Interviewer: The target is an Hpt domain-containing protein from Arthrobacter: MAANKRPPLVTWSVLRRLEDEFDDPAPARSFVRDFIAYWDDRYLRLVHTVEGGDAAASLDALLSVRITATMIGATRLARLTADLESTLKRGDLGAVAEGLPEMKDCAAATIRELTRKYVNTER

The starting binder is an antibody Fv: VH: QVQLVQSGAEVKKPGSSVKVSCKASGGIRRYYFVGWVRQAPGQGLEWMGVILFAFGIADYPQRFQGRVTITADESTATAYMELRSLRSDDTAVYYCARTDLGRGLYLYFAYWGQGTLVTVSS VL: DIQMTQSPSSLSASVGDRVTITCRASDMIYYFLNWYQHKPGEAPKLLIYSASKLHTGVPSRFSGSGSGTDFTLTINNLQPEDFATYYCQQADIIRSSFGGGTKVEIK

Where does it sit?

Designer: On a mostly helical surface. The heavy chain (HC) covers a hydrophobic patch around target Phe22, Phe31 and Met71, while the light chain (LC) meets charged residues including Asp41, Arg42, Arg45 and Asp60. Numbering is sequential along each chain. Nothing here has been made or tested; structures and binding effects alike are predictions.

Interviewer: Which way does HC R103H, in CDR-H3, shift affinity?

Designer: Neither way; predicted affinity is about unchanged. Arginine only grazes target Ser30 and Asp34, and histidine only grazes Phe31 and Asp34, so little seems to depend on this side chain. The parent sequence, meaning the best so far, stays.

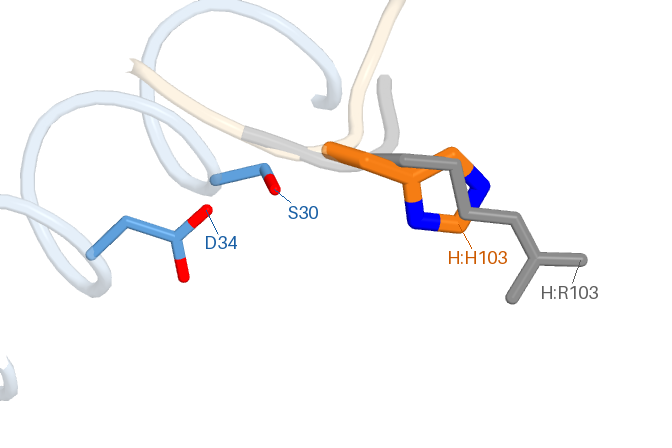
HC R103H near target Ser30 and Asp34, with the old side chain gray, the new one orange and target residues blue. Throughout, dashed lines are the polar contacts of just the one model drawn; some don't hold up in repeat predictions, and the text doesn't count them.

Interviewer: Does HC L105M, in the same loop, compromise recognition?

Designer: No, modelled recognition is unaffected. Leucine lies against target Phe31, Thr68 and Met71. Methionine trades Met71 for Phe35, apparently an even exchange between similarly sized hydrophobic residues. Leucine remains.

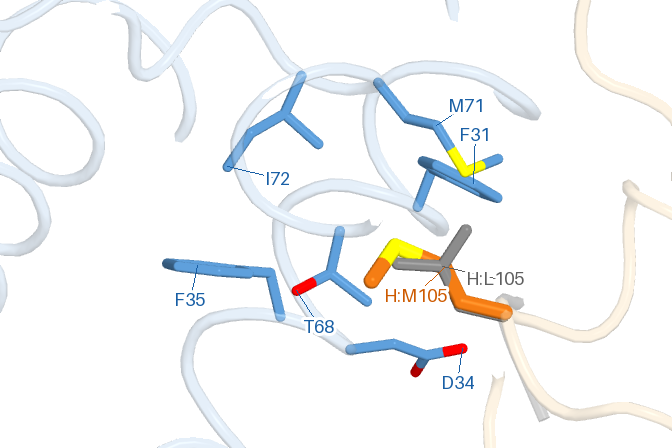
HC L105M among target Phe31, Phe35, Thr68 and Met71.

Interviewer: Should HC Y31M, in CDR-H1, be avoided?

Designer: Not necessarily; it's predicted to be neutral. Tyrosine touches target Leu18, Glu21, Phe22, Phe31 and Met71, whereas methionine holds no lasting contact. LC Ile93 picks up target Met71, but the contacts don't really explain the tolerance. The parent sequence stands.

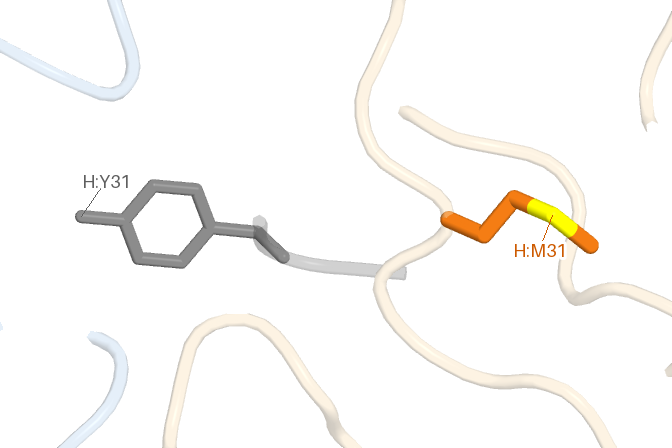
HC Y31M, with the old binder laid onto the new pose and no target residue close enough to draw.

Interviewer: Predict how LC R95Y, in CDR-L3, moves affinity.

Designer: It likely stays level. Arginine rests against target Asp60. Tyrosine keeps that contact and also packs against and hydrogen-bonds to target Arg45. Giving up a positive charge near Asp60 may offset those additions, and the candidate isn't adopted.

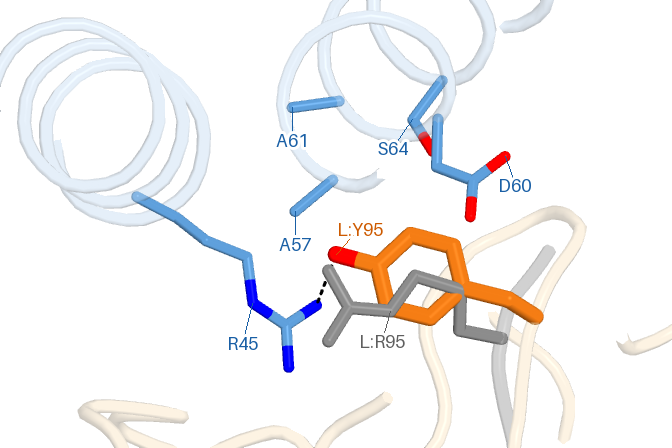
LC R95Y beside target Arg45 and Asp60.

Interviewer: Does recognition suffer with HC F55W, in CDR-H2?

Designer: No, it's expected to hold about steady. Phenylalanine covers target Thr70 and Met71, while tryptophan retains only Met71. The larger ring seems to offer nothing extra, so phenylalanine stays.

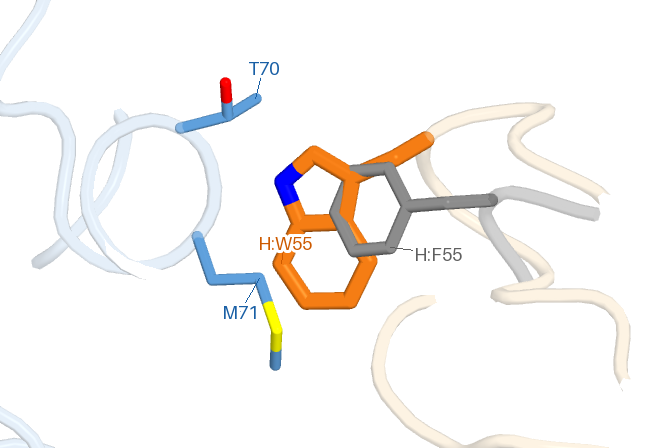
HC F55W next to target Thr70 and Met71.

Interviewer: Is LC F32L, in CDR-L1, a substitution to avoid?

Designer: Not necessarily; computed binding is much the same. Phenylalanine lies against target Tyr38, Asp41 and Arg45, and leucine engages none of them steadily. New contacts elsewhere, HC Asp59 with target Leu63 and LC Ile94 with target Ser64, may compensate. The parent sequence is unchanged.

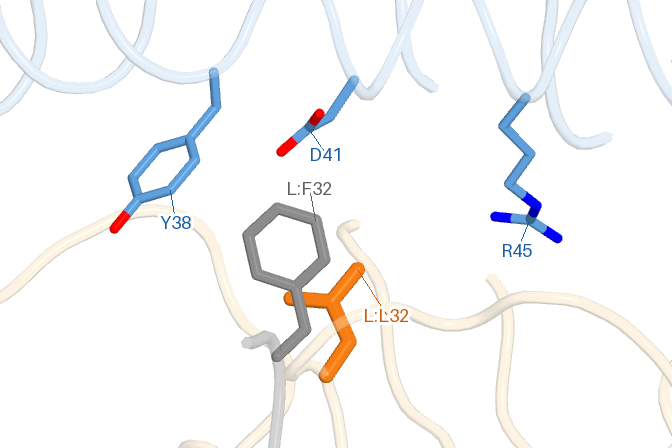
LC F32L facing target Tyr38, Asp41 and Arg45.

Interviewer: In which direction does LC I94T, in CDR-L3, take affinity?

Designer: Upward; affinity likely rises. Isoleucine touches target Ile67. Threonine instead hydrogen-bonds to the backbone of target Asp60 and nestles against Leu63 and Ser64. It is branched like isoleucine, but its hydroxyl probably suits this partly polar spot better. HC Phe33 takes over the Ile67 contact, although others fall away, including HC Tyr106 with target Tyr38. This candidate becomes the parent sequence.

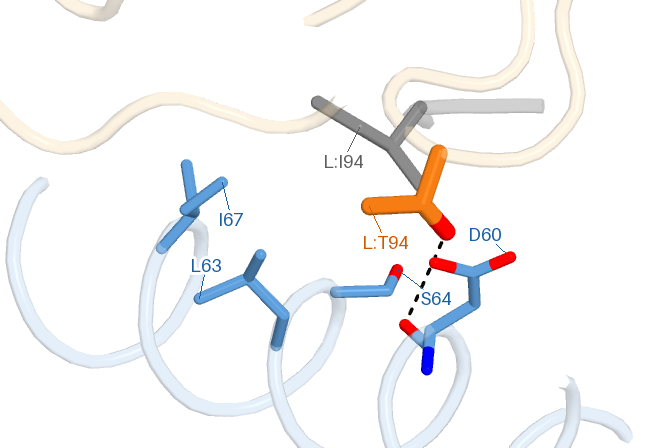
LC I94T with target Asp60, Leu63, Ser64 and Ile67.

Interviewer: Does HC Y31I compromise recognition?

Designer: No, predicted recognition is about the same. In this parent sequence, tyrosine packs against target Leu18 and Glu21, and its backbone hydrogen-bonds to Glu21. Isoleucine lacks that bond but keeps the packing and adds target Arg17. As with methionine, a ring appears dispensable, but tyrosine is retained.

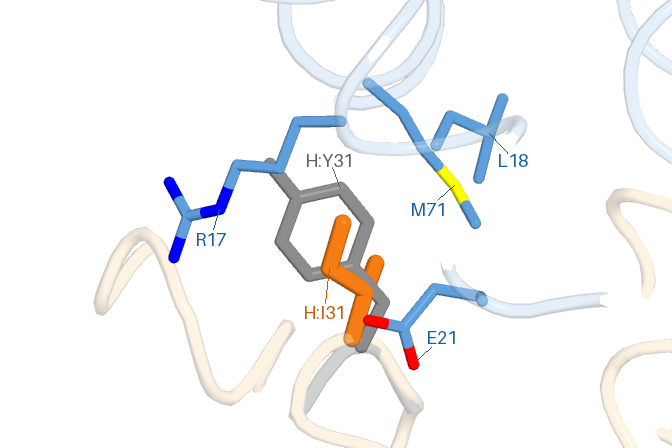
HC Y31I near target Arg17, Leu18 and Glu21.

Interviewer: Should HC L105N be avoided?

Designer: Yes, predicted binding drops. Asparagine keeps leucine's contact with target Thr68 and forms hydrogen bonds to Arg42, but lets go of Phe31 and Met71. Since methionine is tolerated here, the likely lesson is that polar bonds don't repay the loss of hydrophobic packing in this patch. Leucine stays.

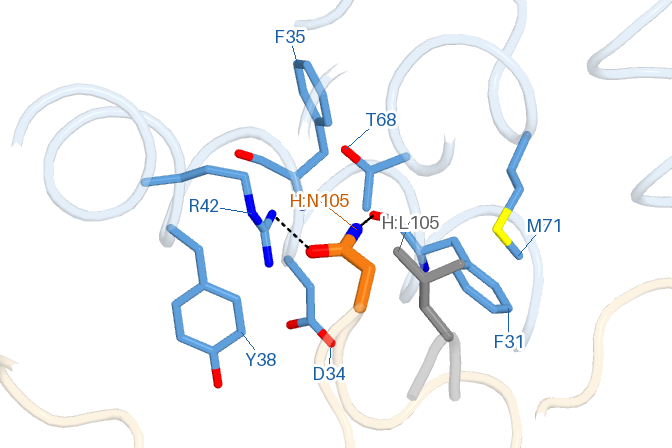
HC L105N among target Phe31, Arg42, Thr68 and Met71.

Interviewer: Which way does affinity go with HC G102S, in CDR-H3?

Designer: Up, according to the prediction. Glycine only skims target Phe22 and Pro27, while serine settles against Phe22. A small side chain may fill a gap and make the loop less flexible. The gain comes even though HC Phe33 loses target Met71 and HC Tyr106 loses its packing against Asp34. Serine joins LC Thr94 in the parent sequence.

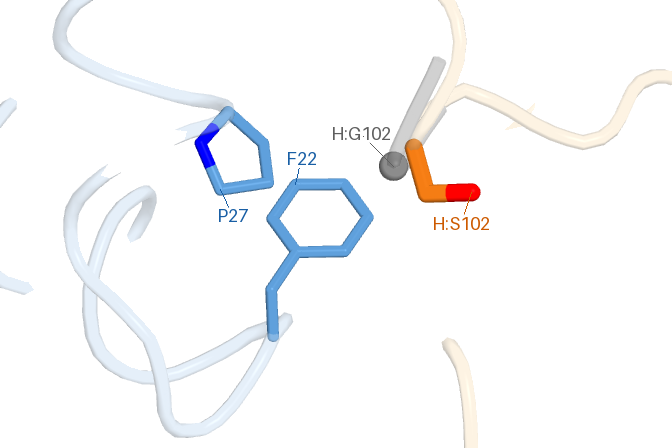
HC G102S beside target Phe22 and Pro27.

Interviewer: Is recognition compromised by HC Y31F?

Designer: Yes, modelled recognition is far worse. Both rings touch target Leu18, Glu21 and Met71, but the backbone hydrogen bond to Glu21 disappears. HC Ser102 also loses target Phe22, LC Tyr30 its hydrogen bond to Asp41, and LC Thr94 its packing against Asp60, although salt bridges appear elsewhere.

The missing hydroxyl is no sufficient explanation, because methionine and isoleucine lack it too and are tolerated in earlier parent sequences. A wider shift of the interface may be responsible, but the size of the drop is unexplained. Tyrosine remains.

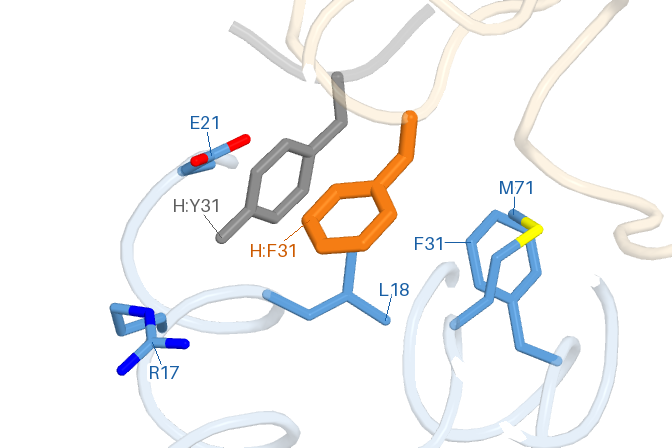
HC Y31F with target Leu18, Glu21 and Met71.

Interviewer: Should a design steer clear of HC Y106A, in CDR-H3?

Designer: Yes, binding is expected to weaken. Tyrosine hydrogen-bonds to target Asp34, whereas alanine makes no stable contact. It presumably lacks both the reach and the donor group to serve that carboxylate. The candidate is set aside.

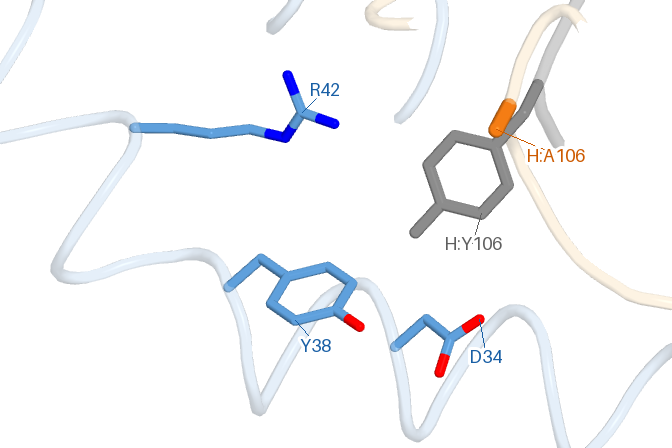
HC Y106A opposite target Asp34, Tyr38 and Arg42.

Interviewer: Predict the effect of LC Y30R, in CDR-L1, on affinity.

Designer: Affinity is likely unchanged. Tyrosine packs against and hydrogen-bonds to target Asp41. Arginine forms a salt bridge with it and leans on target Tyr38. Either seems an adequate partner for the acid, so the parent sequence holds.

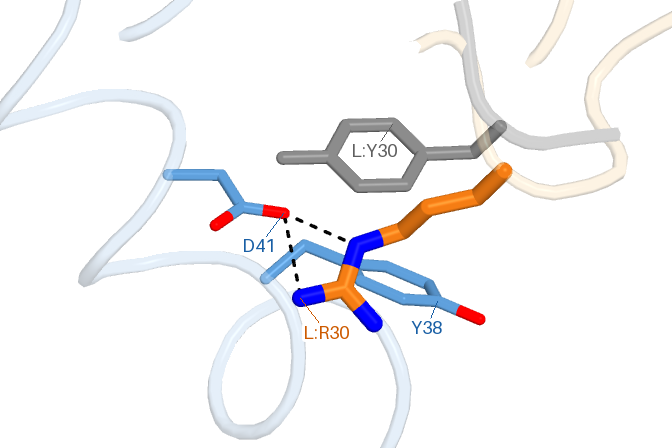
LC Y30R beside target Tyr38 and Asp41.

Interviewer: Does HC Y106W compromise recognition?

Designer: No, computed recognition is about equal. Tryptophan preserves the hydrogen bond to target Asp34 and adds packing against Asp34, Tyr38 and Arg42, without a clear benefit. Taken with alanine, this suggests that reaching Asp34 with a donor matters more than extra bulk. Tyrosine stays.

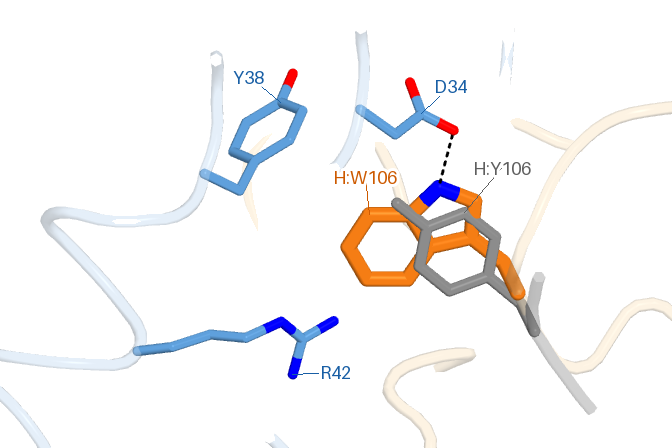
HC Y106W with target Asp34, Tyr38 and Arg42.

Interviewer: Which design is best overall?

Designer: The one carrying LC I94T and HC G102S: VH: QVQLVQSGAEVKKPGSSVKVSCKASGGIRRYYFVGWVRQAPGQGLEWMGVILFAFGIADYPQRFQGRVTITADESTATAYMELRSLRSDDTAVYYCARTDLSRGLYLYFAYWGQGTLVTVSS VL: DIQMTQSPSSLSASVGDRVTITCRASDMIYYFLNWYQHKPGEAPKLLIYSASKLHTGVPSRFSGSGSGTDFTLTINNLQPEDFATYYCQQADITRSSFGGGTKVEIK

It is predicted to bind far better than the starting antibody, and its interface is modelled with confidence.

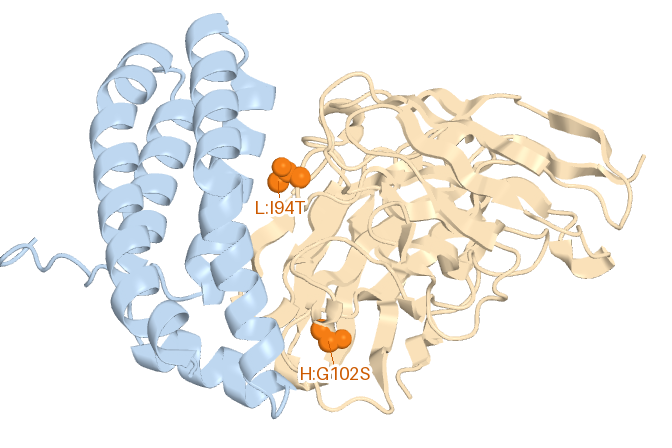
The final complex, with the target pale blue, the binder pale orange and side chains differing from the start as orange spheres.

Interviewer: What does this target want from a binder?

Designer: The predictions favor a hydrophobic side chain, leucine or methionine, at HC 105 against target Phe31 and Thr68, and serine over glycine at HC 102 against Phe22. On the polar side, they favor threonine at LC 94 for the backbone of target Asp60, and a large hydrogen-bond donor at HC 106 for Asp34. Tyrosine or arginine serves at LC 30 opposite target Asp41. LC Asp92 pairs with target Arg42, though no candidate probes its importance.

They disfavor asparagine at HC 105, alanine at HC 106 and phenylalanine in place of HC Tyr31. Larger rings at HC 55 and HC 106 bring no expected gain, and added contacts alone don't guarantee better predicted binding.